Tuning a minibinder against a Pseudomonas AlpA family protein

The surface that this binder covers on its target, an AlpA family phage regulatory protein from Pseudomonas, has two chemically different parts. One is helical and presents threonines, a tyrosine and an asparagine. The other is made of loops rich in lysine and arginine, and so carries positive charge.

Target sequence: MNHSTNAPIVFLALPEVKRRTGMGTTYIYTEMNAGRFPKAVRVGKRATRWIEAEVDHWCQQRIDASRPMEPEEQAA

The starting design is a helical minibinder of 84 residues: MNPKEMTIEELLELMKEIIKKAKSADELAELFDKKGVDGIYVASKLFPYVVKNGIIDESEVADIDNIYDIAFYIFKKYPDKIFN

Backbone model:
Amino acid sequence: MNHSTNAPIVFLALPEVKRRTGMGTTYIYTEMNAGRFPKAVRVGKRATRWIEAEVDHWCQQRIDASRPMEPEEQAA
Amino acid sequence: MNPKEMTIEELLELMKEIIKKAKSADELAELFDKKGVDGIYVASKLFPYVVKNGIIDESEVADIDNIYDIAFYIFKKYPDKIFN
């Protein structure tokens, strides 16, 4: 029986962020600088990472903003 | 100096000064750290500017996964286009 995880903080490198968001590098940094995308953190050897929970939350907010009044959502 | 209060022109001059001393992306990051300047912010601000001004196509760096590696590539390869 799998234990439900309260996942610890997970750091994502840029390739994983691109894969989860479908966004290119320029767009990610543009939105980050504008305060519309989570800021990266620096870890270890000058590496930049993003916090998984923040990226996933951002993704959900974009989904919600794109689908405000679908008939199926009204029925839910 | 706080990079958030600097113009793009001021950020370009700062990068121009630092990039010429850097022999690698790791050294670029180190040099920003030595100046007490957030190099990730500086690079991340300048990169979209360089792309939007048509100096580089984003596809040239699509497979590079670190902003310091991107900055090192761009500012070493195209200094005349960027800094003139």
């Amino acid at each position: 029986m799998n234990h439900s995880t309260n996942a610890p903080i997970v750091f994502l490198a840029l390739p994983e962020v691109k894969r989860r968001t479908g966004m290119g590098t320029t767009y990610i940094y543009t939105e980050m600088n504008a305060g519309r995308f989570p800021k990266a953190v620096r870890v270890g050897k000058r590496a930049t990472r993003w916090i998984e929970a923040e990226v996933d939350h951002w993704c959900q907010q974009r989904i919600d903003a794109s689908r405000p009044m679908e008939p199926e959502e009204q029925a839910a | 100096m706080n990079p958030k209060e600097m113009t793009i022109e001021e950020l370009l001059e700062l990068m121009k000064e630092i990039i010429k001393k850097a022999k690698s992306a790791d050294e670029l990051a180190e040099l920003f750290d030595k100046k007490g300047v957030d190099g990730i912010y500086v690079a991340s601000k300048l990169f979209p500017y360089v792309v939007k001004n048509g100096i580089i196509d984003e596809s040239e760096v699509a497979d590079i996964d670190n902003i310091y590696d991107i900055a090192f590539y761009i500012f070493k390869k195209y200094p005349d286009k960027i800094f003139n």

All structures and binding changes described here are computed predictions, with nothing measured in the laboratory.

At the start, the binder's third helix lies across the target, with its Ile40 against target Arg42 and Thr48, and its Ser44, Phe47 and Pro48 along target Thr25, Thr26, Tyr29 and Asn33. Binder Asp33 forms a salt bridge with target Arg42, and binder Glu58 hydrogen bonds to target Thr25 and Thr26. Every mutation below is in the binder, and each design is built from the best design so far.

1. Relative to the starting design, Asp26Asn with Ile64Gln leaves the predicted association with the target about the same. In the binder's second helix, Asp26 only grazes target Arg46, whereas Asn26 rests against it and forms a hydrogen bond. Loop position 64 stays at the margin, brushing target Leu14 and now also Thr25. The added hydrogen bond brings no evident benefit, and neither mutation is kept.

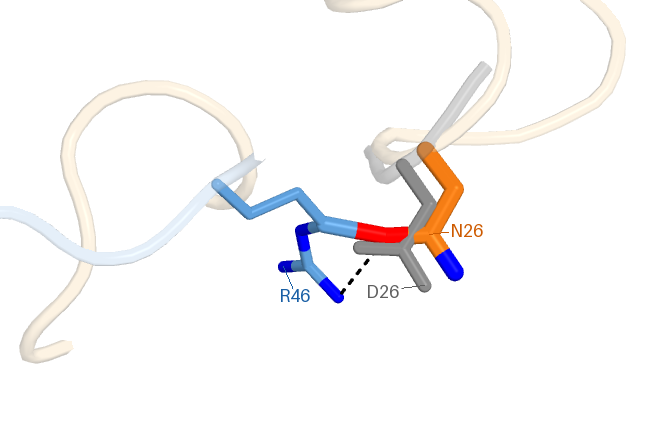
Asp26Asn beside target Arg46, with the old side chain in gray, the new one in orange and the target in blue. Each close-up shows one of several predicted models, with close polar atoms joined by dashes; only those that persist from model to model count as bonds in the text.

2. Phe47Ile with Ala62Glu is predicted to be binding-neutral. In the third helix, the Phe47 ring lies against target Thr25 and Thr26, while the smaller isoleucine hardly reaches Thr26. In the binder loop, Glu62 retains the backbone hydrogen bond to target Lys18 and adds packing and a salt bridge with it. A loss at one site may offset a gain at the other, or both may matter little. The starting design stays.

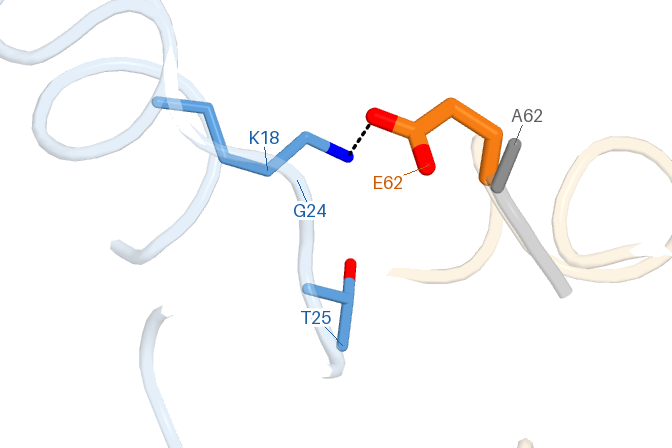
Ala62Glu with target Lys18, Gly24 and Thr25.

3. With Ile40Thr in place, modelled binding is about the same as for the starting design. Isoleucine sits against target Arg42 and Thr48, but the shorter, more polar threonine has no lasting contact with the target. Elsewhere, binder Asn66 gains a hydrogen bond to target Arg46, which may compensate. The mutation is dropped.

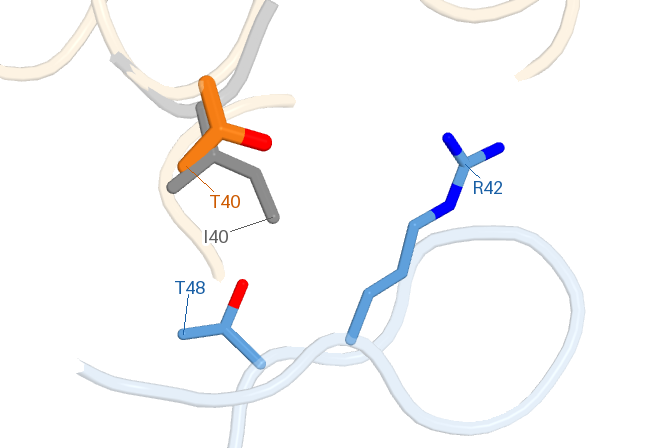
Ile40Thr with target Arg42 and Thr48.

4. If you make Tyr68Phe and Ile70Met in this binder, predicted binding goes up. Both lie in the fourth helix. Tyr68 only skims target Arg42 and Arg46, whereas Phe68, lacking the hydroxyl, settles against both and against target Thr48. Ile70 has a glancing contact with target Thr25, while the longer, flexible methionine reaches target Tyr29. Binder Phe47 also meets that tyrosine, and target Lys45 gains contact with binder Asp26 and a salt bridge with binder Glu30. Aromatic rings fit well against arginine, as methionine does against aromatic rings, so closer packing is a plausible cause, though neither mutation can be credited alone. This becomes the best design so far.

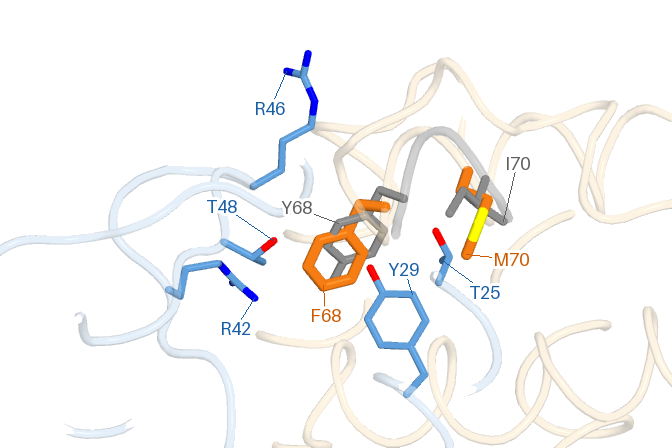
Tyr68Phe and Ile70Met with target Thr25, Tyr29, Arg42, Arg46 and Thr48.

5. Phe47Val and Glu58Val, evaluated together, hurt computed binding. Val47 gives up the ring's contacts with target Thr25 and Tyr29 and scarcely meets Thr26. In the loop after the third helix, Val58 has no side-chain oxygens to replace glutamate's hydrogen bonds to target Thr25 and Thr26. Several contacts shift elsewhere too. Either mutation could be responsible, and both are discarded.

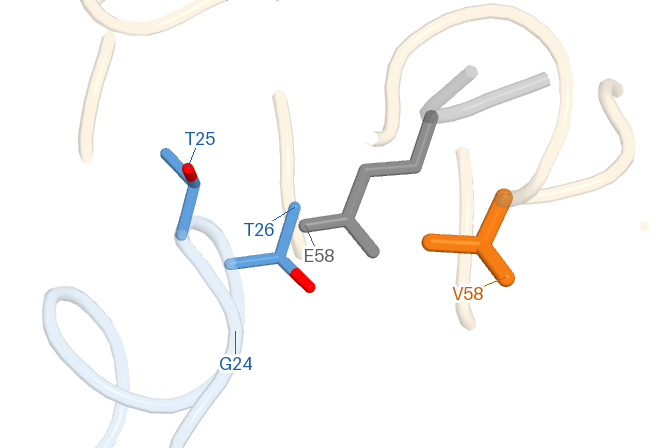
Glu58Val with target Gly24, Thr25 and Thr26.

6. Relative to design 4, Ile40Leu with Glu58Ile weakens the predicted association. Leu40 preserves the contacts with target Arg42 and Thr48 and adds target Ala40, although binder Phe68 loses touch with Thr48. Ile58, like valine, forfeits the hydrogen bonds to the target threonines. That shared loss points toward position 58 without isolating it. Design 4 remains the best so far.

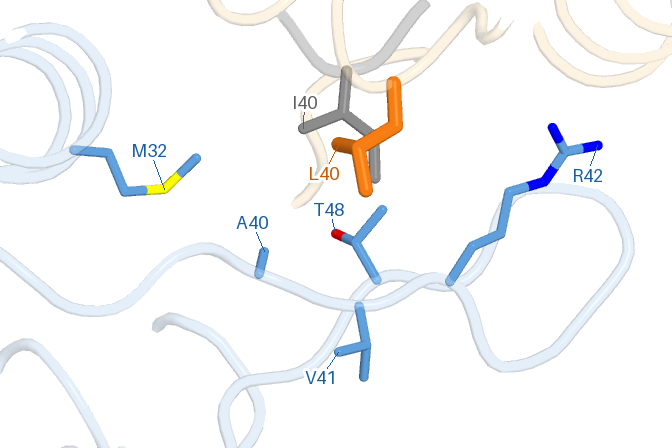
Ile40Leu with target Met32, Ala40, Val41, Arg42 and Thr48.

7. Pro48Ser is a large gain for predicted binding. Proline, in the binder's third helix, leans on target Thr26 and Tyr29. Serine instead hydrogen bonds to target Thr30, and binder Met70 gains contact with target Thr25. A small hydroxyl side chain is a natural partner for a threonine-rich surface. Serine also restores the backbone NH that proline lacks, so a more regular helix may contribute. The mutation is carried forward with Phe68 and Met70 in the new best design so far.

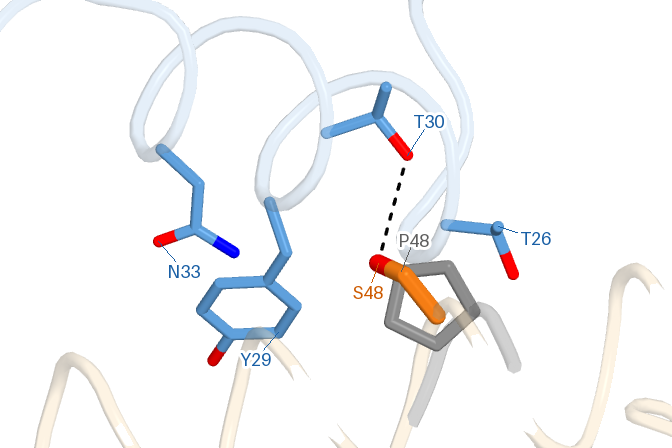
Pro48Ser with target Thr26, Tyr29, Thr30 and Asn33.

8. With Lys52Glu and Asp57Pro in place, modelled binding is far weaker than for design 7. Lys52, in the third helix, both lies against target Thr30 and hydrogen bonds to it, and glutamate keeps only the bond. Loop position 57 has no stable target contact before or after. The contacts do not explain so large a loss, though proline might distort the loop that carries binder Glu58. Neither mutation is kept.

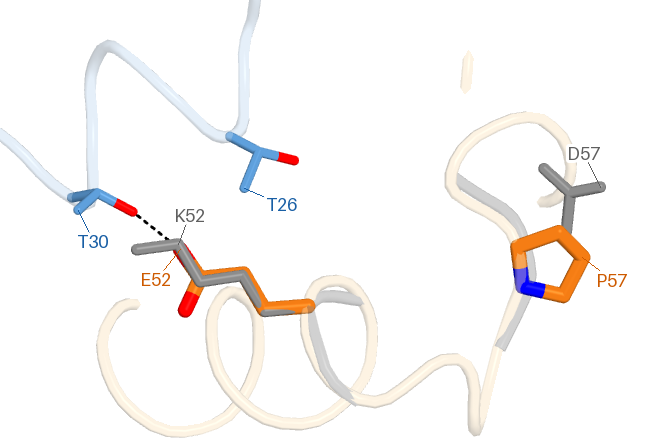
Lys52Glu and Asp57Pro with target Thr26 and Thr30.

9. If you make Ser48Asp, predicted binding falls sharply. Aspartate loses the hydrogen bond to target Thr30, and the salt bridge between binder Asp38 and target Lys39 also disappears. A carboxylate is costly to remove from water without a good partner, which may be why it fares so much worse here than a neutral hydroxyl. Ser48 stays.

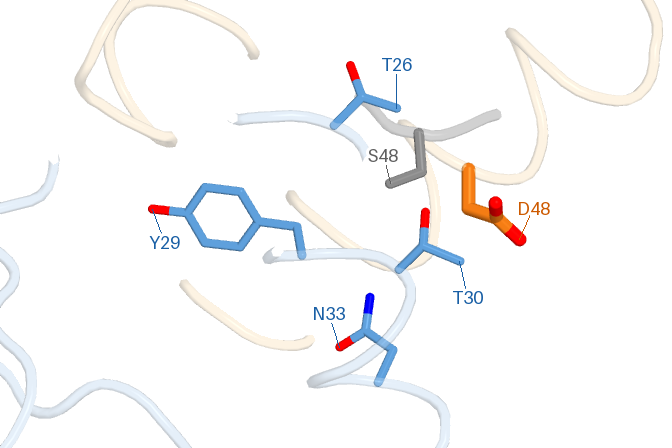
Ser48Asp with target Thr26, Tyr29, Thr30 and Asn33.

10. Lys4Glu and Ile18Val, assessed as a pair, hurt predicted binding. Near the binder's N terminus, Glu4 replaces a like-charge encounter with target Lys39 by a salt bridge. However, binder Asp38 loses its own bridge to that lysine, so the new pairing may simply displace a more useful one. Position 18, in the first helix, has no steady target contact, though valine could alter the binder's own packing. Both are set aside.

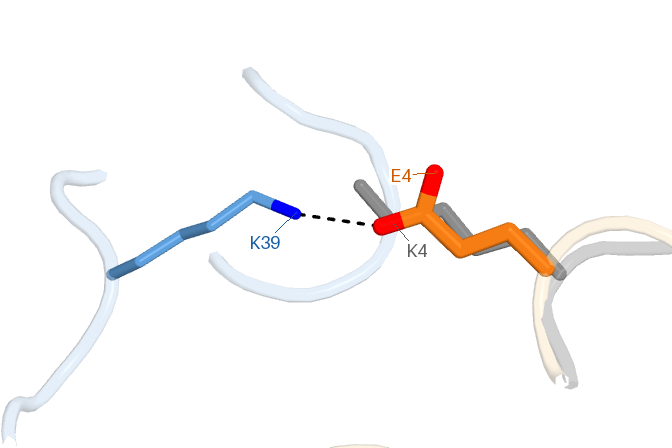
Lys4Glu with target Lys39.

11. Relative to design 7, Glu58Asn greatly weakens the computed association. Glutamate lies against target Thr26 and hydrogen bonds to both its backbone and its side chain. Asparagine, shorter and neutral, merely brushes target Thr25 and Thr26. Packing is also lost elsewhere, including that of binder Met70 against target Tyr29. This isolates position 58 and suggests that polarity alone is insufficient there. Glu58 is retained.

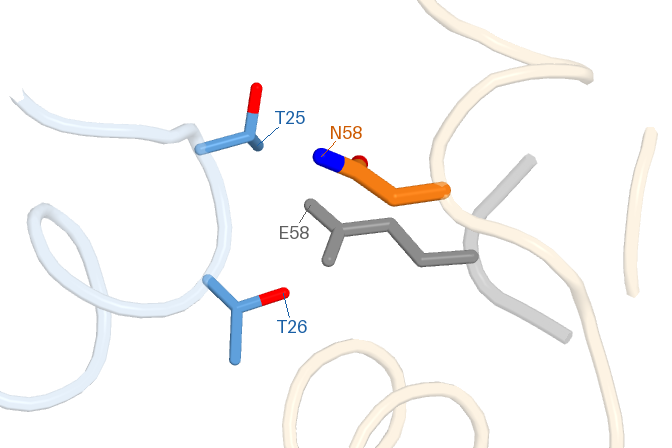
Glu58Asn with target Thr25 and Thr26.

12. Glu58Ala is a large loss for predicted binding. Alanine's methyl group makes no hydrogen bonds and hardly reaches target Thr26. No other contacts change, which makes this the cleanest evidence that glutamate's own interactions matter. Design 7 stands.

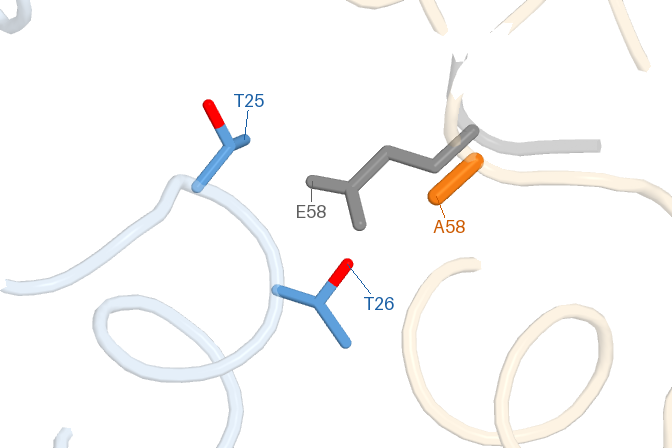
Glu58Ala with target Thr25 and Thr26.

13. With Phe47Tyr in place, expected binding is about the same as for design 7. The ring still covers target Thr25, Thr26 and Tyr29, and tyrosine adds a hydrogen bond to Thr26. That bond may only repay the cost of taking the hydroxyl out of water. Phe47 stays.

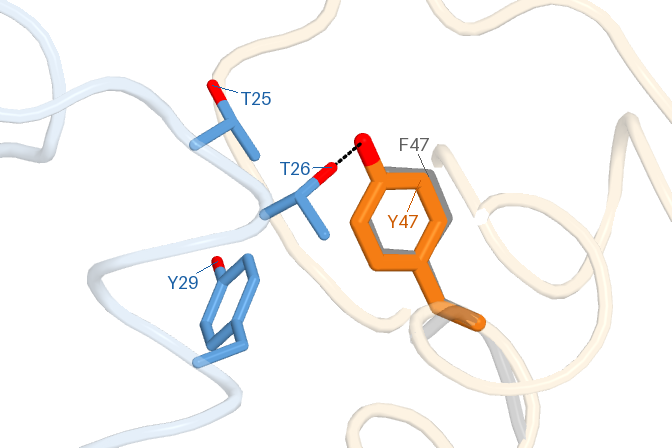
Phe47Tyr with target Thr25, Thr26 and Tyr29.

14. If you combine Lys4Glu with Lys52Glu, modelled binding goes down. Glu4 again pairs with target Lys39 while binder Asp38 loses that partner. Glu52 holds the hydrogen bond to target Thr30 without lysine's packing. Binder Asp26 also parts from target Lys45, and binder Ala25 meets target Arg46. The resemblance to design 10 casts suspicion on Glu4, though it is unproven alone. The pair is not kept.

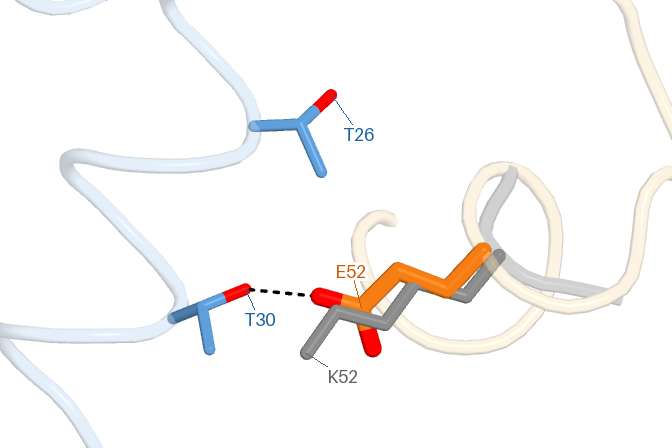
Lys52Glu with target Thr26 and Thr30.

15. Ile74Leu, evaluated alone, neither helps nor hurts predicted binding appreciably. Neither side chain at this fourth-helix position makes a persistent target contact, and the two are alike in size and hydrophobicity. Design 7 is unchanged.

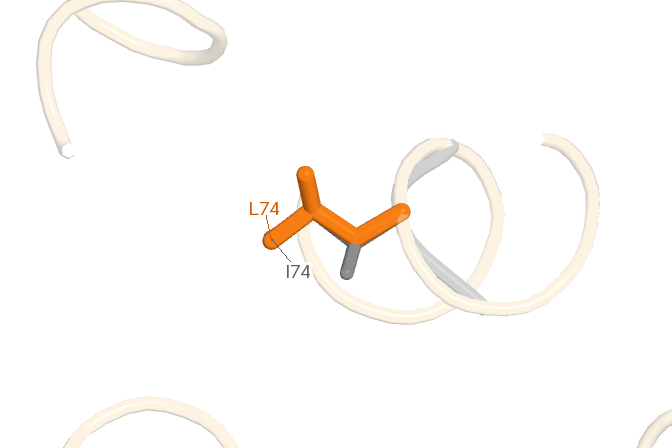
Ile74Leu, with no target residue near enough to be drawn.

16. Relative to design 7, Lys52Glu with Ile74Leu leaves the predicted association essentially unaltered. Glu52 keeps the hydrogen bond to target Thr30 and shifts its packing to target Thr26, while Leu74 remains out of contact. Charge reversal at position 52 is thus tolerated here, suggesting that Asp57Pro and Lys4Glu, alone or in combination with it, account for the losses in designs 8 and 14. Neither mutation is adopted.

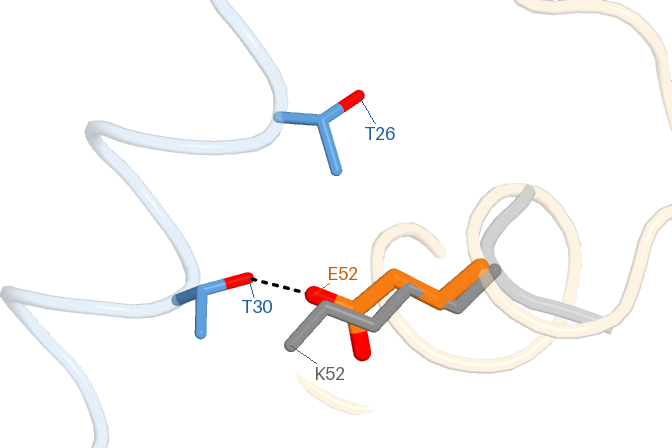
Lys52Glu beside target Thr26 and Thr30.

17. Asp33Ser is a loss for computed binding. Aspartate, in the second helix, forms a salt bridge with target Arg42, whereas the short, uncharged serine only grazes it. With no other contact changing, the missing charge pair is the likely cause. Asp33 stays.

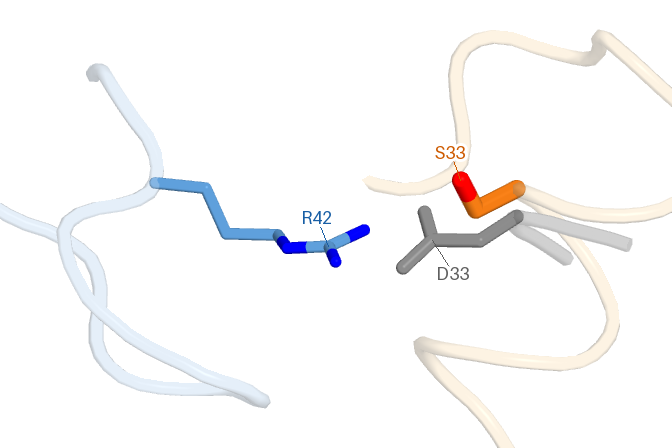
Asp33Ser with target Arg42.

18. With Lys45Arg and Glu58Gln in place, predicted binding is weaker than for design 7. Binder Lys45, in the third helix, rests against target Asn33, and arginine largely loses that contact. Gln58 has glutamate's length and keeps a hydrogen bond to the side chain of target Thr26, but loses the backbone bond and the packing. This partial retention may explain why the loss is milder than with asparagine or alanine, although the two mutations cannot be separated. Neither is kept.

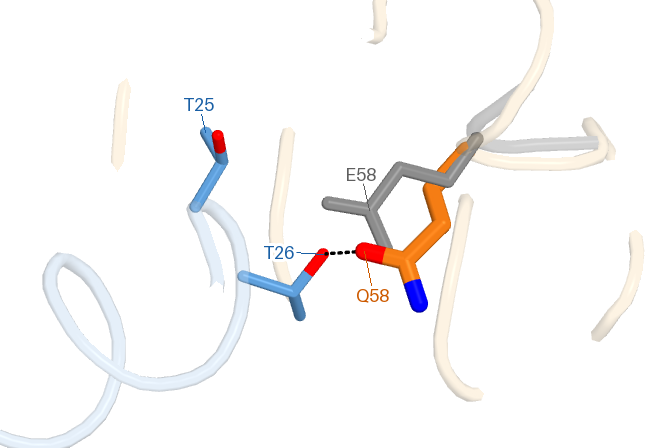
Glu58Gln with target Thr25 and Thr26.

The best design overall is design 7, which carries Pro48Ser, Tyr68Phe and Ile70Met. It is predicted to bind far better than the start, and its interface is modelled with confidence.

Final sequence: MNPKEMTIEELLELMKEIIKKAKSADELAELFDKKGVDGIYVASKLFSYVVKNGIIDESEVADIDNIFDMAFYIFKKYPDKIFN

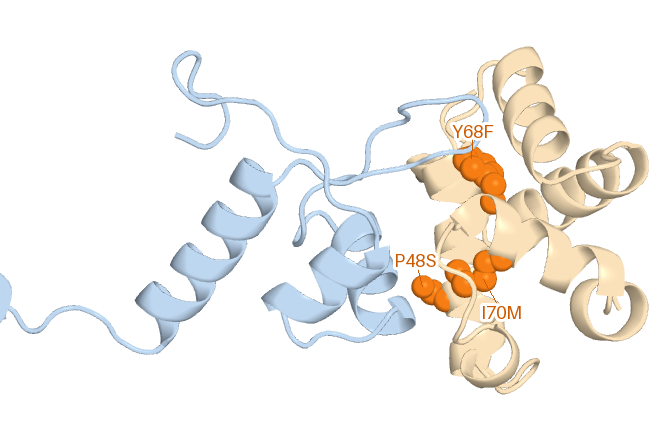
The final complex, with the target in pale blue, the binder in pale orange and the side chains from Pro48Ser, Tyr68Phe and Ile70Met as orange spheres.

On the target's helical surface, the predictions favor precisely placed hydrogen bonds: glutamate at binder position 58 for the backbone and side chain of target Thr26, and a small, neutral serine at 48 for target Thr30. Beside them, either phenylalanine or tyrosine serves at binder position 47. Methionine at 70, against target Thr25 and Tyr29, is favored jointly with phenylalanine at 68, against target Arg42, Arg46 and Thr48. The target's basic loops are met by acidic binder residues at 26, 30, 33, 38 and 69, with the clearest support for Asp33 opposite target Arg42.

The predictions argue against shortening or neutralizing binder Glu58, placing aspartate or proline at 48, and removing the charge at 33. Less directly, they also disfavor proline at 57 and a glutamate at 4 that competes with binder Asp38. An extra hydrogen bond or salt bridge does not by itself ensure better predicted binding, particularly when it displaces an existing one.